Biochemist: The target is ubiquitin-conjugating enzyme E2 Z from Rhipicephalinae, possibly just one domain of it, and the binder is a 94-residue minibinder. All effects discussed here, structures and outcomes alike, are what a structure prediction model expects, not measurements, and real binding may differ.
Target sequence: MNNWDPMNYLNEEPSPQCLLRVKKDIAEFNAQPPPRLFISPEESDVTQVHVLMLGAPGSPYEDGFFQFFLKFPPNYPLSPPRVRFLTTDGGRVSFHVHLYPGGKVCVTTLGTGGGLCDWSPAQSLSSTLISIQSLVGDNAYDCVRIQYETIRVAVCDQVDAALREDAKCPPAFRKIILE
Starting binder, our first parent sequence: QPPSTKIRKRLYKRFLRSLIRTSGRSRLIALFKYFRDPVDPDDNPDFRESIEALIAYLAAASASSSSSDDLLDRLYEAFASLMRASKRNARRQQ

Biochemist: Thinking about Tyr34Phe with Ser86Glu for the binder. Tyr34, on helix 2, packs against the target's Val144 and Arg145; Ser86, on helix 4, only grazes the target's Arg152. Worth it?

Structural biologist: Probably not; binding is predicted to fall sharply. The model no longer settles on a reliable placement, so there are no new contacts to interpret. Phenylalanine gives up tyrosine's hydroxyl and glutamate adds a negative charge, but the pair can't be separated. The parent sequence stands.

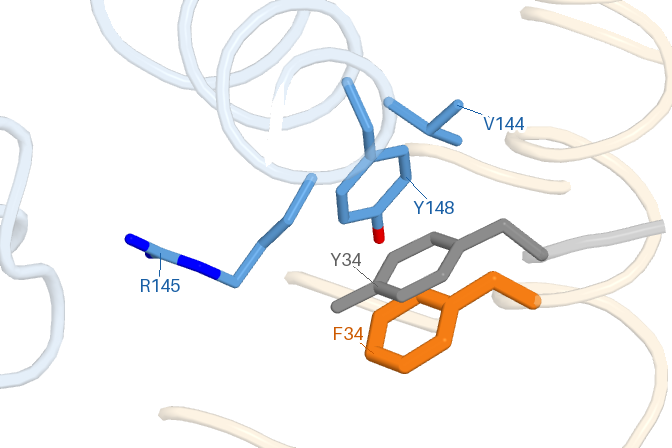
Tyr34Phe, with the old side chain in gray, the new one in orange and the target's Val144, Arg145 and Tyr148 in blue. In every panel, a dashed line is a polar contact in that particular model; the discussion ignores those that don't recur across predictions.

Biochemist: Next, Leu11Phe plus Tyr12Lys on helix 1. Leu11 packs on the target's Val159 and Leu178. Tyr12 packs on the target's Cys156 and Val159 and hydrogen-bonds to its Asp160. Would one expect this variant to be predicted to bind less well than the parent sequence?

Structural biologist: Yes, much weaker binding is predicted, again without a dependable pose. One plausible inference is that lysine, though it could attract Asp160, lacks the aromatic ring that covers the nonpolar surface there. Leu11Phe may share the blame. Neither mutation is kept.

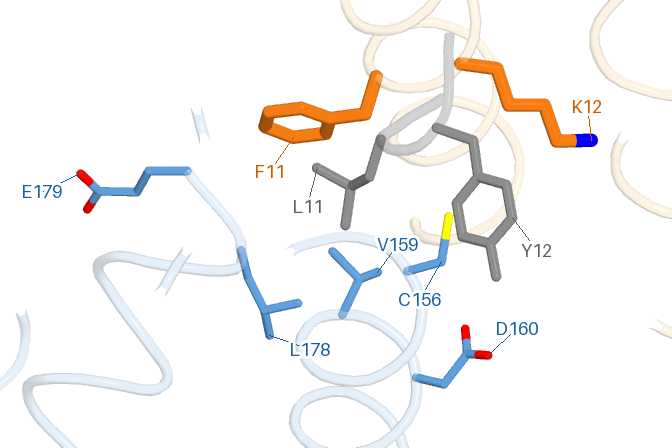
Leu11Phe and Tyr12Lys, with the target's Cys156, Val159, Asp160, Leu178 and Glu179.

Biochemist: What happens to predicted affinity for the target when Thr22Arg and Phe35Met are introduced? Thr22, late in helix 1, brushes the target's Glu62, while Phe35, on helix 2, packs on the target's Tyr148.

Structural biologist: Affinity is predicted to rise. Arg22 now packs on Glu62 and forms a salt bridge with the target's Asp63, and Met35 still packs on Tyr148. A positive charge suits that acidic patch, which probably helps, but the whole pose shifts and the two mutations aren't tested apart. Both carry forward into the new parent sequence.

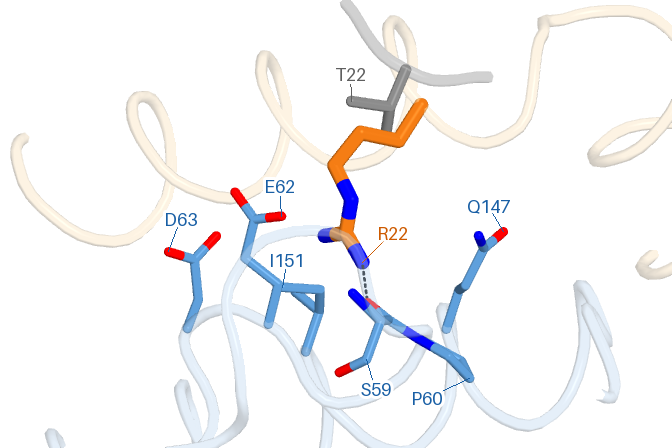
Thr22Arg, with the target's Ser59, Pro60, Glu62, Asp63, Gln147 and Ile151.

Biochemist: Thinking about Phe15Trp with Leu31His. In the new parent sequence, helix 1's Phe15 packs on the target's Asp63, Ile151 and Val155, and helix 2's Leu31 on its Val144, Arg145 and Tyr148. Worth it?

Structural biologist: Probably not; a large loss of binding is predicted. Yet both new side chains keep the same target neighbors. The visible loss is elsewhere: the binder's Ser18 drops its hydrogen bond to Asp63. That hardly explains so large a fall, and the pair leaves the cause open. The parent sequence is unchanged.

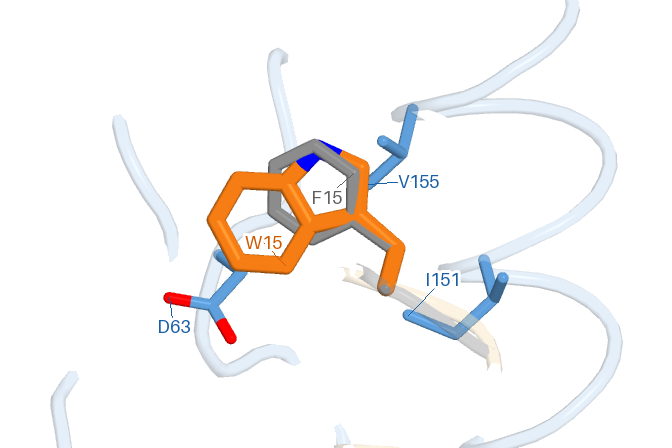
Phe15Trp, with the target's Asp63, Ile151 and Val155.

Biochemist: Now Leu28Gly alone. Leu28 is on helix 2 and scarcely meets the target's Val144. Is weaker binding predicted than for the parent sequence?

Structural biologist: Yes, weaker binding is predicted. Gly28 has no lasting target contact, but little was there to lose. Glycine is flexible and has no side chain, so the harm may lie in the binder's own helix; the contacts can't confirm that. The mutation is dropped.

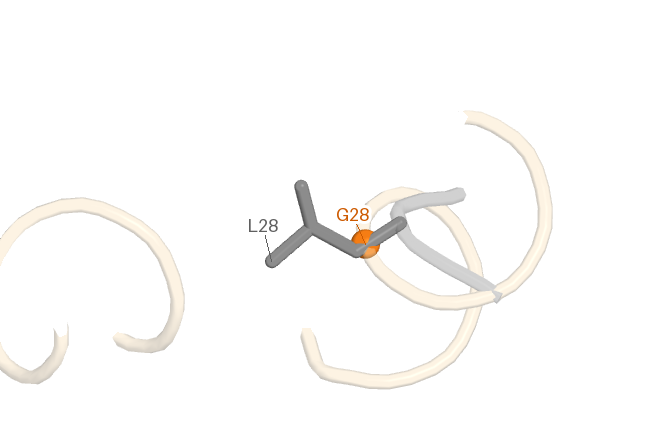
Leu28Gly, where no target residue is close enough to be drawn.

Biochemist: What happens to predicted affinity when Phe79Gln and Leu82Phe go into helix 4? Phe79 packs on the target's Tyr148, Arg152 and Cys156; Leu82 just reaches Tyr148.

Structural biologist: Affinity is predicted to fall steeply, and no trustworthy pose emerges. Glutamine swaps an aromatic ring for a polar amide where the ring had broad contact, a likely cost, though Leu82Phe can't be cleared. The parent sequence stays.

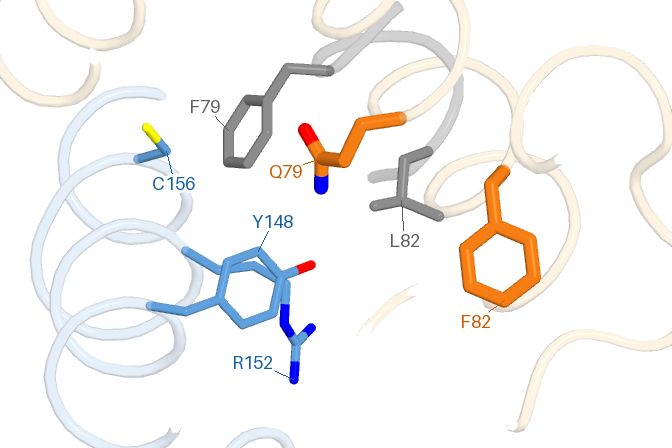
Phe79Gln and Leu82Phe, with the target's Tyr148, Arg152 and Cys156.

Biochemist: Thinking about Arg14Asp with Met83Arg. Helix 1's Arg14 lightly touches the target's Glu179. Helix 4's Met83 packs on the target's Arg152, Cys156 and Asp157. Worth it?

Structural biologist: Probably not; binding is predicted to drop heavily. Arg83 does gain salt bridges with the target's Asp157 and Asp160, but it no longer packs on Arg152, and Asp14 makes no steady contact. Placing aspartate near Glu179 sets like charges close together, which may hurt. The two effects remain entangled, and neither mutation is adopted.

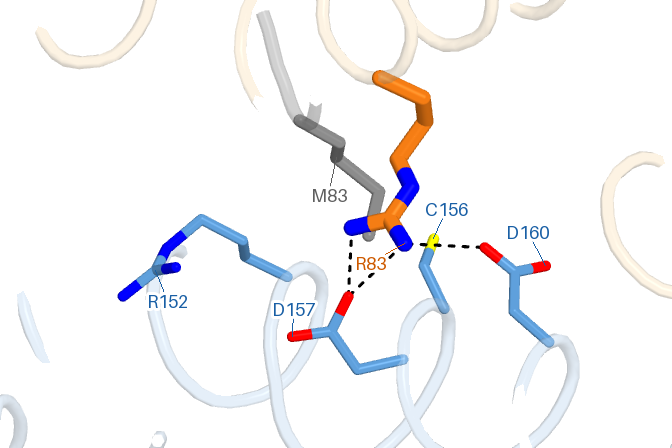
Met83Arg, with the target's Arg152, Cys156, Asp157 and Asp160.

Biochemist: Then Met83Gln by itself, replacing that same packing on Arg152, Cys156 and Asp157. Is it predicted to bind less well than the parent sequence?

Structural biologist: Yes, weaker binding is predicted. Gln83 hydrogen-bonds to the target's Asp157 and Asp160 but loses the methionine's packing. The inference is that a nonpolar side chain is worth more here than those polar contacts. Met83 stays.

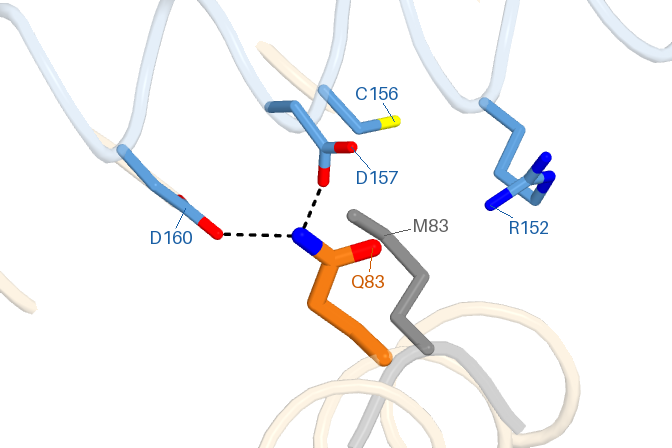
Met83Gln, with the target's Arg152, Cys156, Asp157 and Asp160.

Biochemist: What happens to predicted affinity when Phe32His is introduced on helix 2? Phe32 packs on the target's Tyr148.

Structural biologist: Affinity is predicted to fall a long way, and the model finds no reliable pose. Histidine is also aromatic, but smaller and more polar, so it probably makes a poorer nonpolar partner. As a single mutation, this points squarely at position 32. Phe32 is retained.

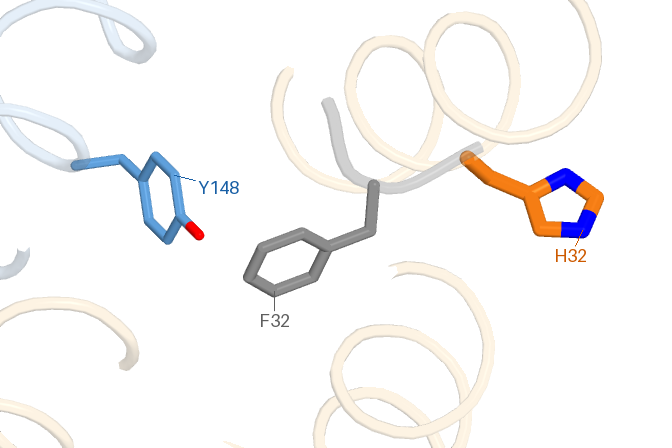
Phe32His, with the target's Tyr148.

Biochemist: Thinking about Leu28Ala, at the helix 2 position that only skims Val144. Worth it?

Structural biologist: Probably not; a large drop in binding is predicted. Ala28 has no steady target contact, and Ser18's hydrogen bond to Asp63 disappears as well. Alanine favors helices, so flexibility alone can't account for both failures at this position. Lost leucine bulk fits both, perhaps through packing inside the binder, but the contacts don't show it. The parent sequence holds.

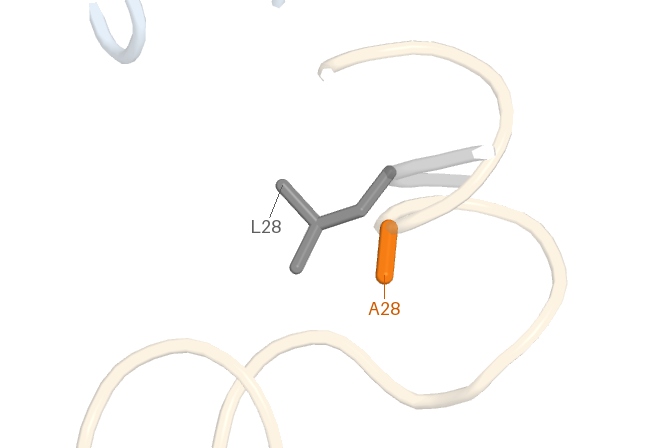
Leu28Ala, where no target residue is close enough to be drawn.

Biochemist: Next, Ser18Gly with Leu75Met. Ser18, on helix 1, hydrogen-bonds to the target's Asp63; Leu75, on helix 4, has no steady target contact. Is weaker binding predicted than for the parent sequence?

Structural biologist: No, comparable binding is predicted. Neither new residue holds a steady target contact, so the serine's hydrogen bond appears to matter little, unless Leu75Met offsets its loss. With no gain, neither mutation is carried forward.

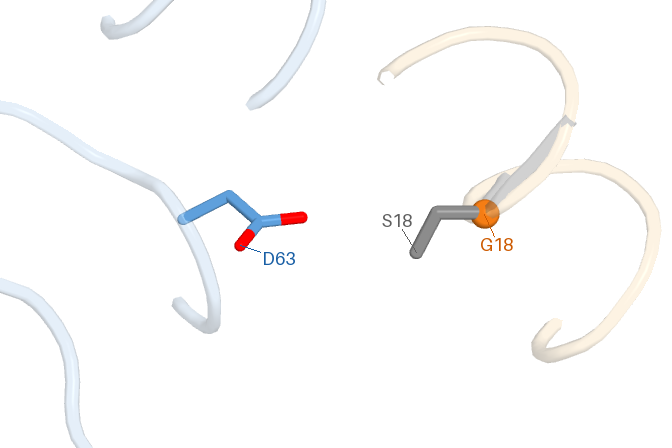
Ser18Gly, with the target's Asp63.

Biochemist: What happens to predicted affinity when Met83Gln returns, now with Gln93Ala? Met83 has its packing on Arg152, Cys156 and Asp157; Gln93, near the end of helix 4, has no steady target contact.

Structural biologist: Affinity is predicted to fall. Gln83 hydrogen-bonds to Asp157, while Ala93 touches nothing lasting. That matches the loss predicted for Met83Gln alone, so the same exchange of packing for polarity is the likely reason. The parent sequence remains.

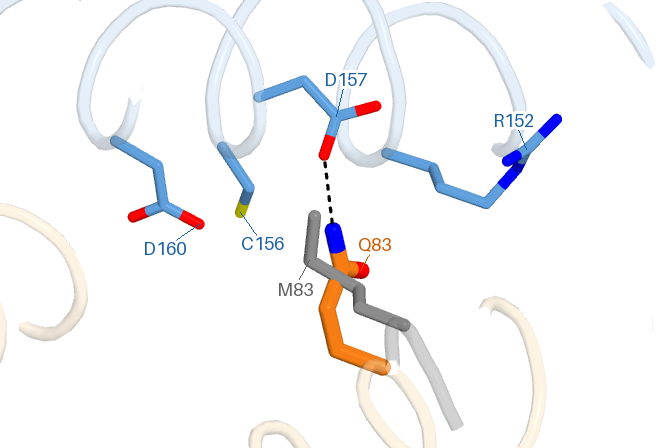
Met83Gln, with the target's Arg152, Cys156, Asp157 and Asp160.

Biochemist: Thinking about Phe15Tyr alone, where Phe15 packs on Asp63, Ile151 and Val155. Worth it?

Structural biologist: Probably, yes. A gain in binding is predicted. Tyr15 keeps Asp63 and Val155 and reaches the target's Phe65, though it leaves Ile151. Tyrosine retains the ring and adds a polar hydroxyl, which may suit a site that is part nonpolar, part acidic. Phe15Tyr joins Thr22Arg and Phe35Met in the parent sequence.

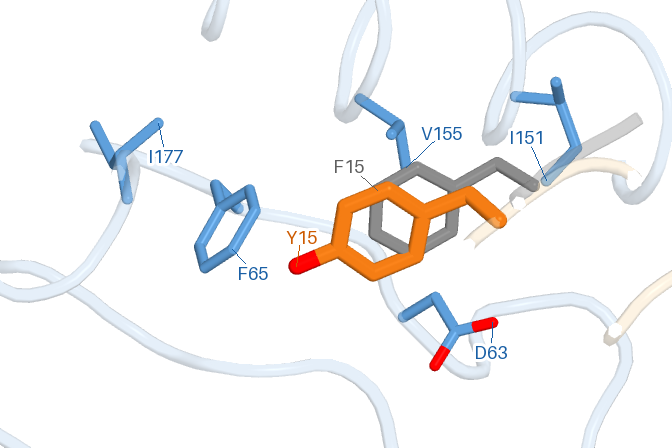
Phe15Tyr, with the target's Asp63, Phe65, Ile151, Val155 and Ile177.

Biochemist: Now Leu31Pro, in helix 2, where Leu31 packs on the target's Gln147 and Tyr148. Is weaker binding predicted than for the parent sequence?

Structural biologist: Yes, much weaker binding is predicted, even though Pro31 keeps both neighbors and adds Val144. Proline tends to disrupt helices, so the damage probably comes through the binder's shape rather than this contact. Leu31 stays.

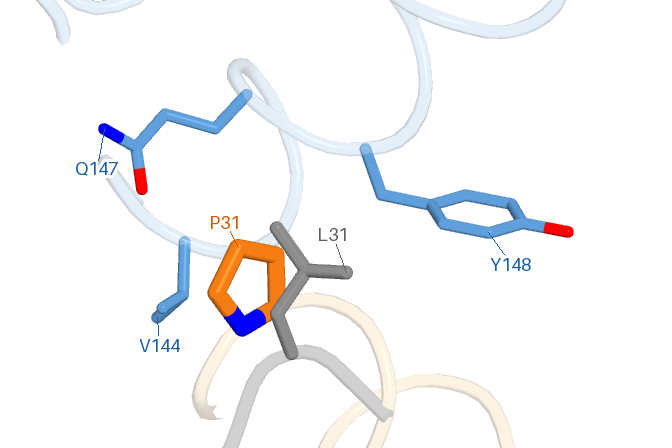
Leu31Pro, with the target's Val144, Gln147 and Tyr148.

Biochemist: What happens to predicted affinity with Gln93Val? Gln93 now slightly touches the target's Arg92.

Structural biologist: Affinity is predicted to hold steady. Val93 loses that faint touch, which seems to have contributed little. The parent sequence is kept as it is.

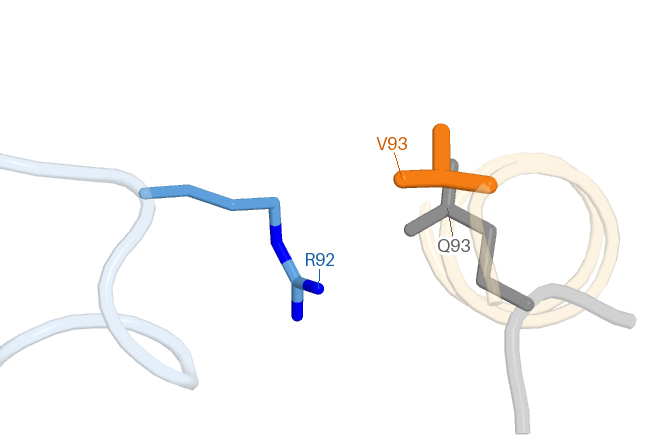
Gln93Val, with the target's Arg92.

Biochemist: Thinking about Leu82Tyr with Lys87Leu, both on helix 4. Leu82 packs on the target's Tyr148 and Arg152. Lys87 forms a salt bridge with the target's Asp160, though the target's Arg164 is also near. Worth it?

Structural biologist: Probably not; a large loss of binding is predicted. Tyr82 keeps Tyr148 but not Arg152, and Leu87 has no steady contact. Losing the positive charge opposite Asp160 is a likely cost, but Leu82Tyr came with it. Neither is retained.

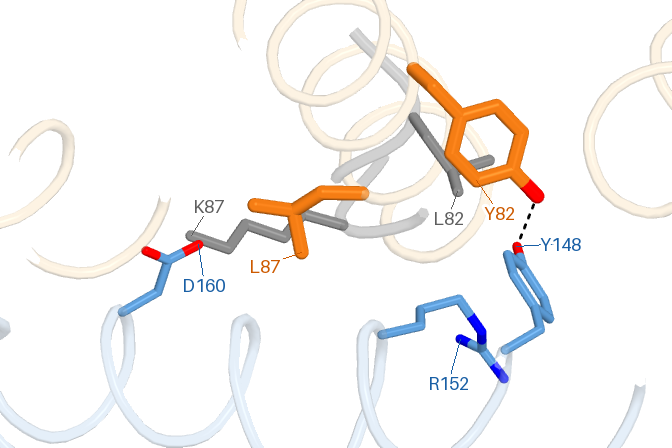
Leu82Tyr and Lys87Leu, with the target's Tyr148, Arg152 and Asp160.

Biochemist: Next, Lys6Arg with Ser23Val, both on helix 1. Lys6 has no steady target contact, and Ser23 barely meets the target's Gln147. Is this variant predicted to bind less well than the parent sequence?

Structural biologist: No; better binding is predicted. Val23 packs on the target's Val144 and Gln147, while Arg6 still touches nothing steadily. The added nonpolar contact is the likelier source, but the mutations aren't separated. Both enter the parent sequence.

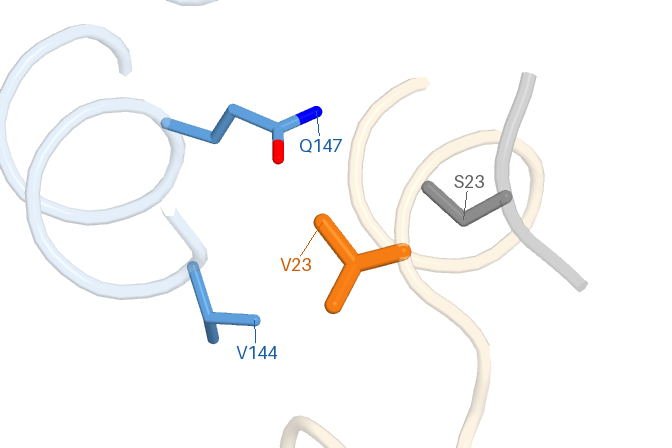
Ser23Val, with the target's Val144 and Gln147.

Biochemist: What happens to predicted affinity when Leu19Phe and Arg27Ala are introduced? Helix 1's Leu19 packs on the target's Gln147, Tyr148 and Ile151; helix 2's Arg27 packs on its Val144.

Structural biologist: Affinity is predicted to fall. Phe19 loses Tyr148, and Ala27 has no steady contact. Alanine is too short to replace arginine's reach, a plausible part of the loss, but the shares are unknown. Both mutations are rejected.

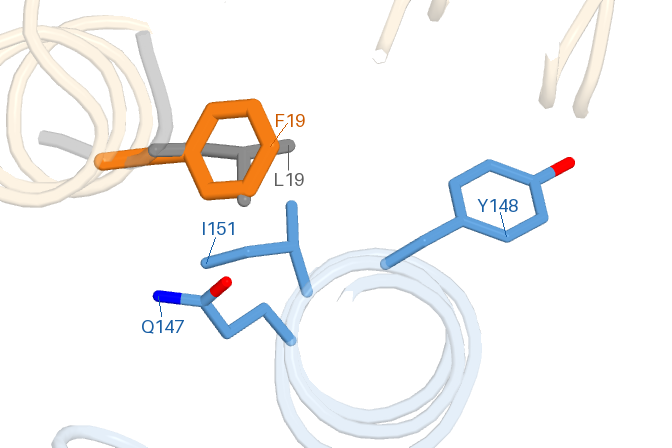
Leu19Phe, with the target's Gln147, Tyr148 and Ile151.

Biochemist: So which design comes out best?

Structural biologist: The last parent sequence, carrying Lys6Arg, Phe15Tyr, Thr22Arg, Ser23Val and Phe35Met. It is predicted to bind far better than the starting binder.
Best design: QPPSTRIRKRLYKRYLRSLIRRVGRSRLIALFKYMRDPVDPDDNPDFRESIEALIAYLAAASASSSSSDDLLDRLYEAFASLMRASKRNARRQQ

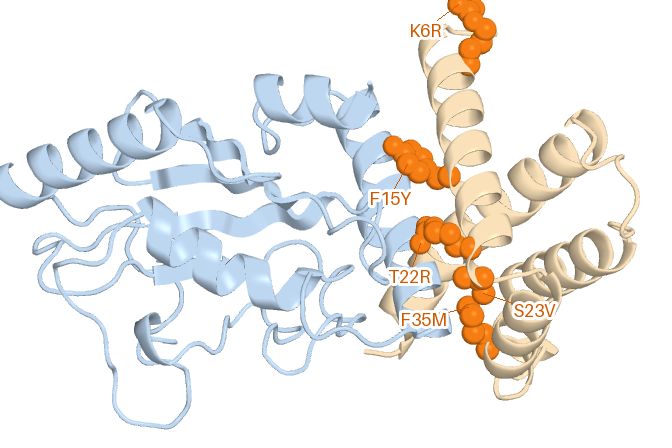
The whole final complex, with the target in pale blue, the binder in pale orange and the side chains that differ from the start as orange spheres.

Biochemist: What does this target want from a binder?

Structural biologist: The predictions favor nonpolar cover over the target's Val144, Tyr148, Arg152 and Cys156. The clearest evidence is for Phe32, where histidine is predicted to fail, and Met83, where glutamine is predicted to lose ground twice despite new hydrogen bonds. Phe79 and Leu19 look valuable too, but were changed only alongside other residues. At position 35, methionine serves in place of phenylalanine.

On helix 1, an aromatic residue suits position 15, with tyrosine favored over phenylalanine; tryptophan was tried only with Leu31His. Tyr12 and Leu11 probably deserve keeping.

Positive side chains belong opposite the target's acids: Arg22 near Glu62 and Asp63, and Arg8 and Lys87 near Asp157 and Asp160. Support for these is tentative, as Arg8 was never varied and the others changed in pairs. Charge doesn't guarantee a gain, as Met83Arg fared badly alongside Arg14Asp.

Avoid proline at 31, and avoid trimming Leu28, even though it hardly meets the target. Position 93 looks tolerant.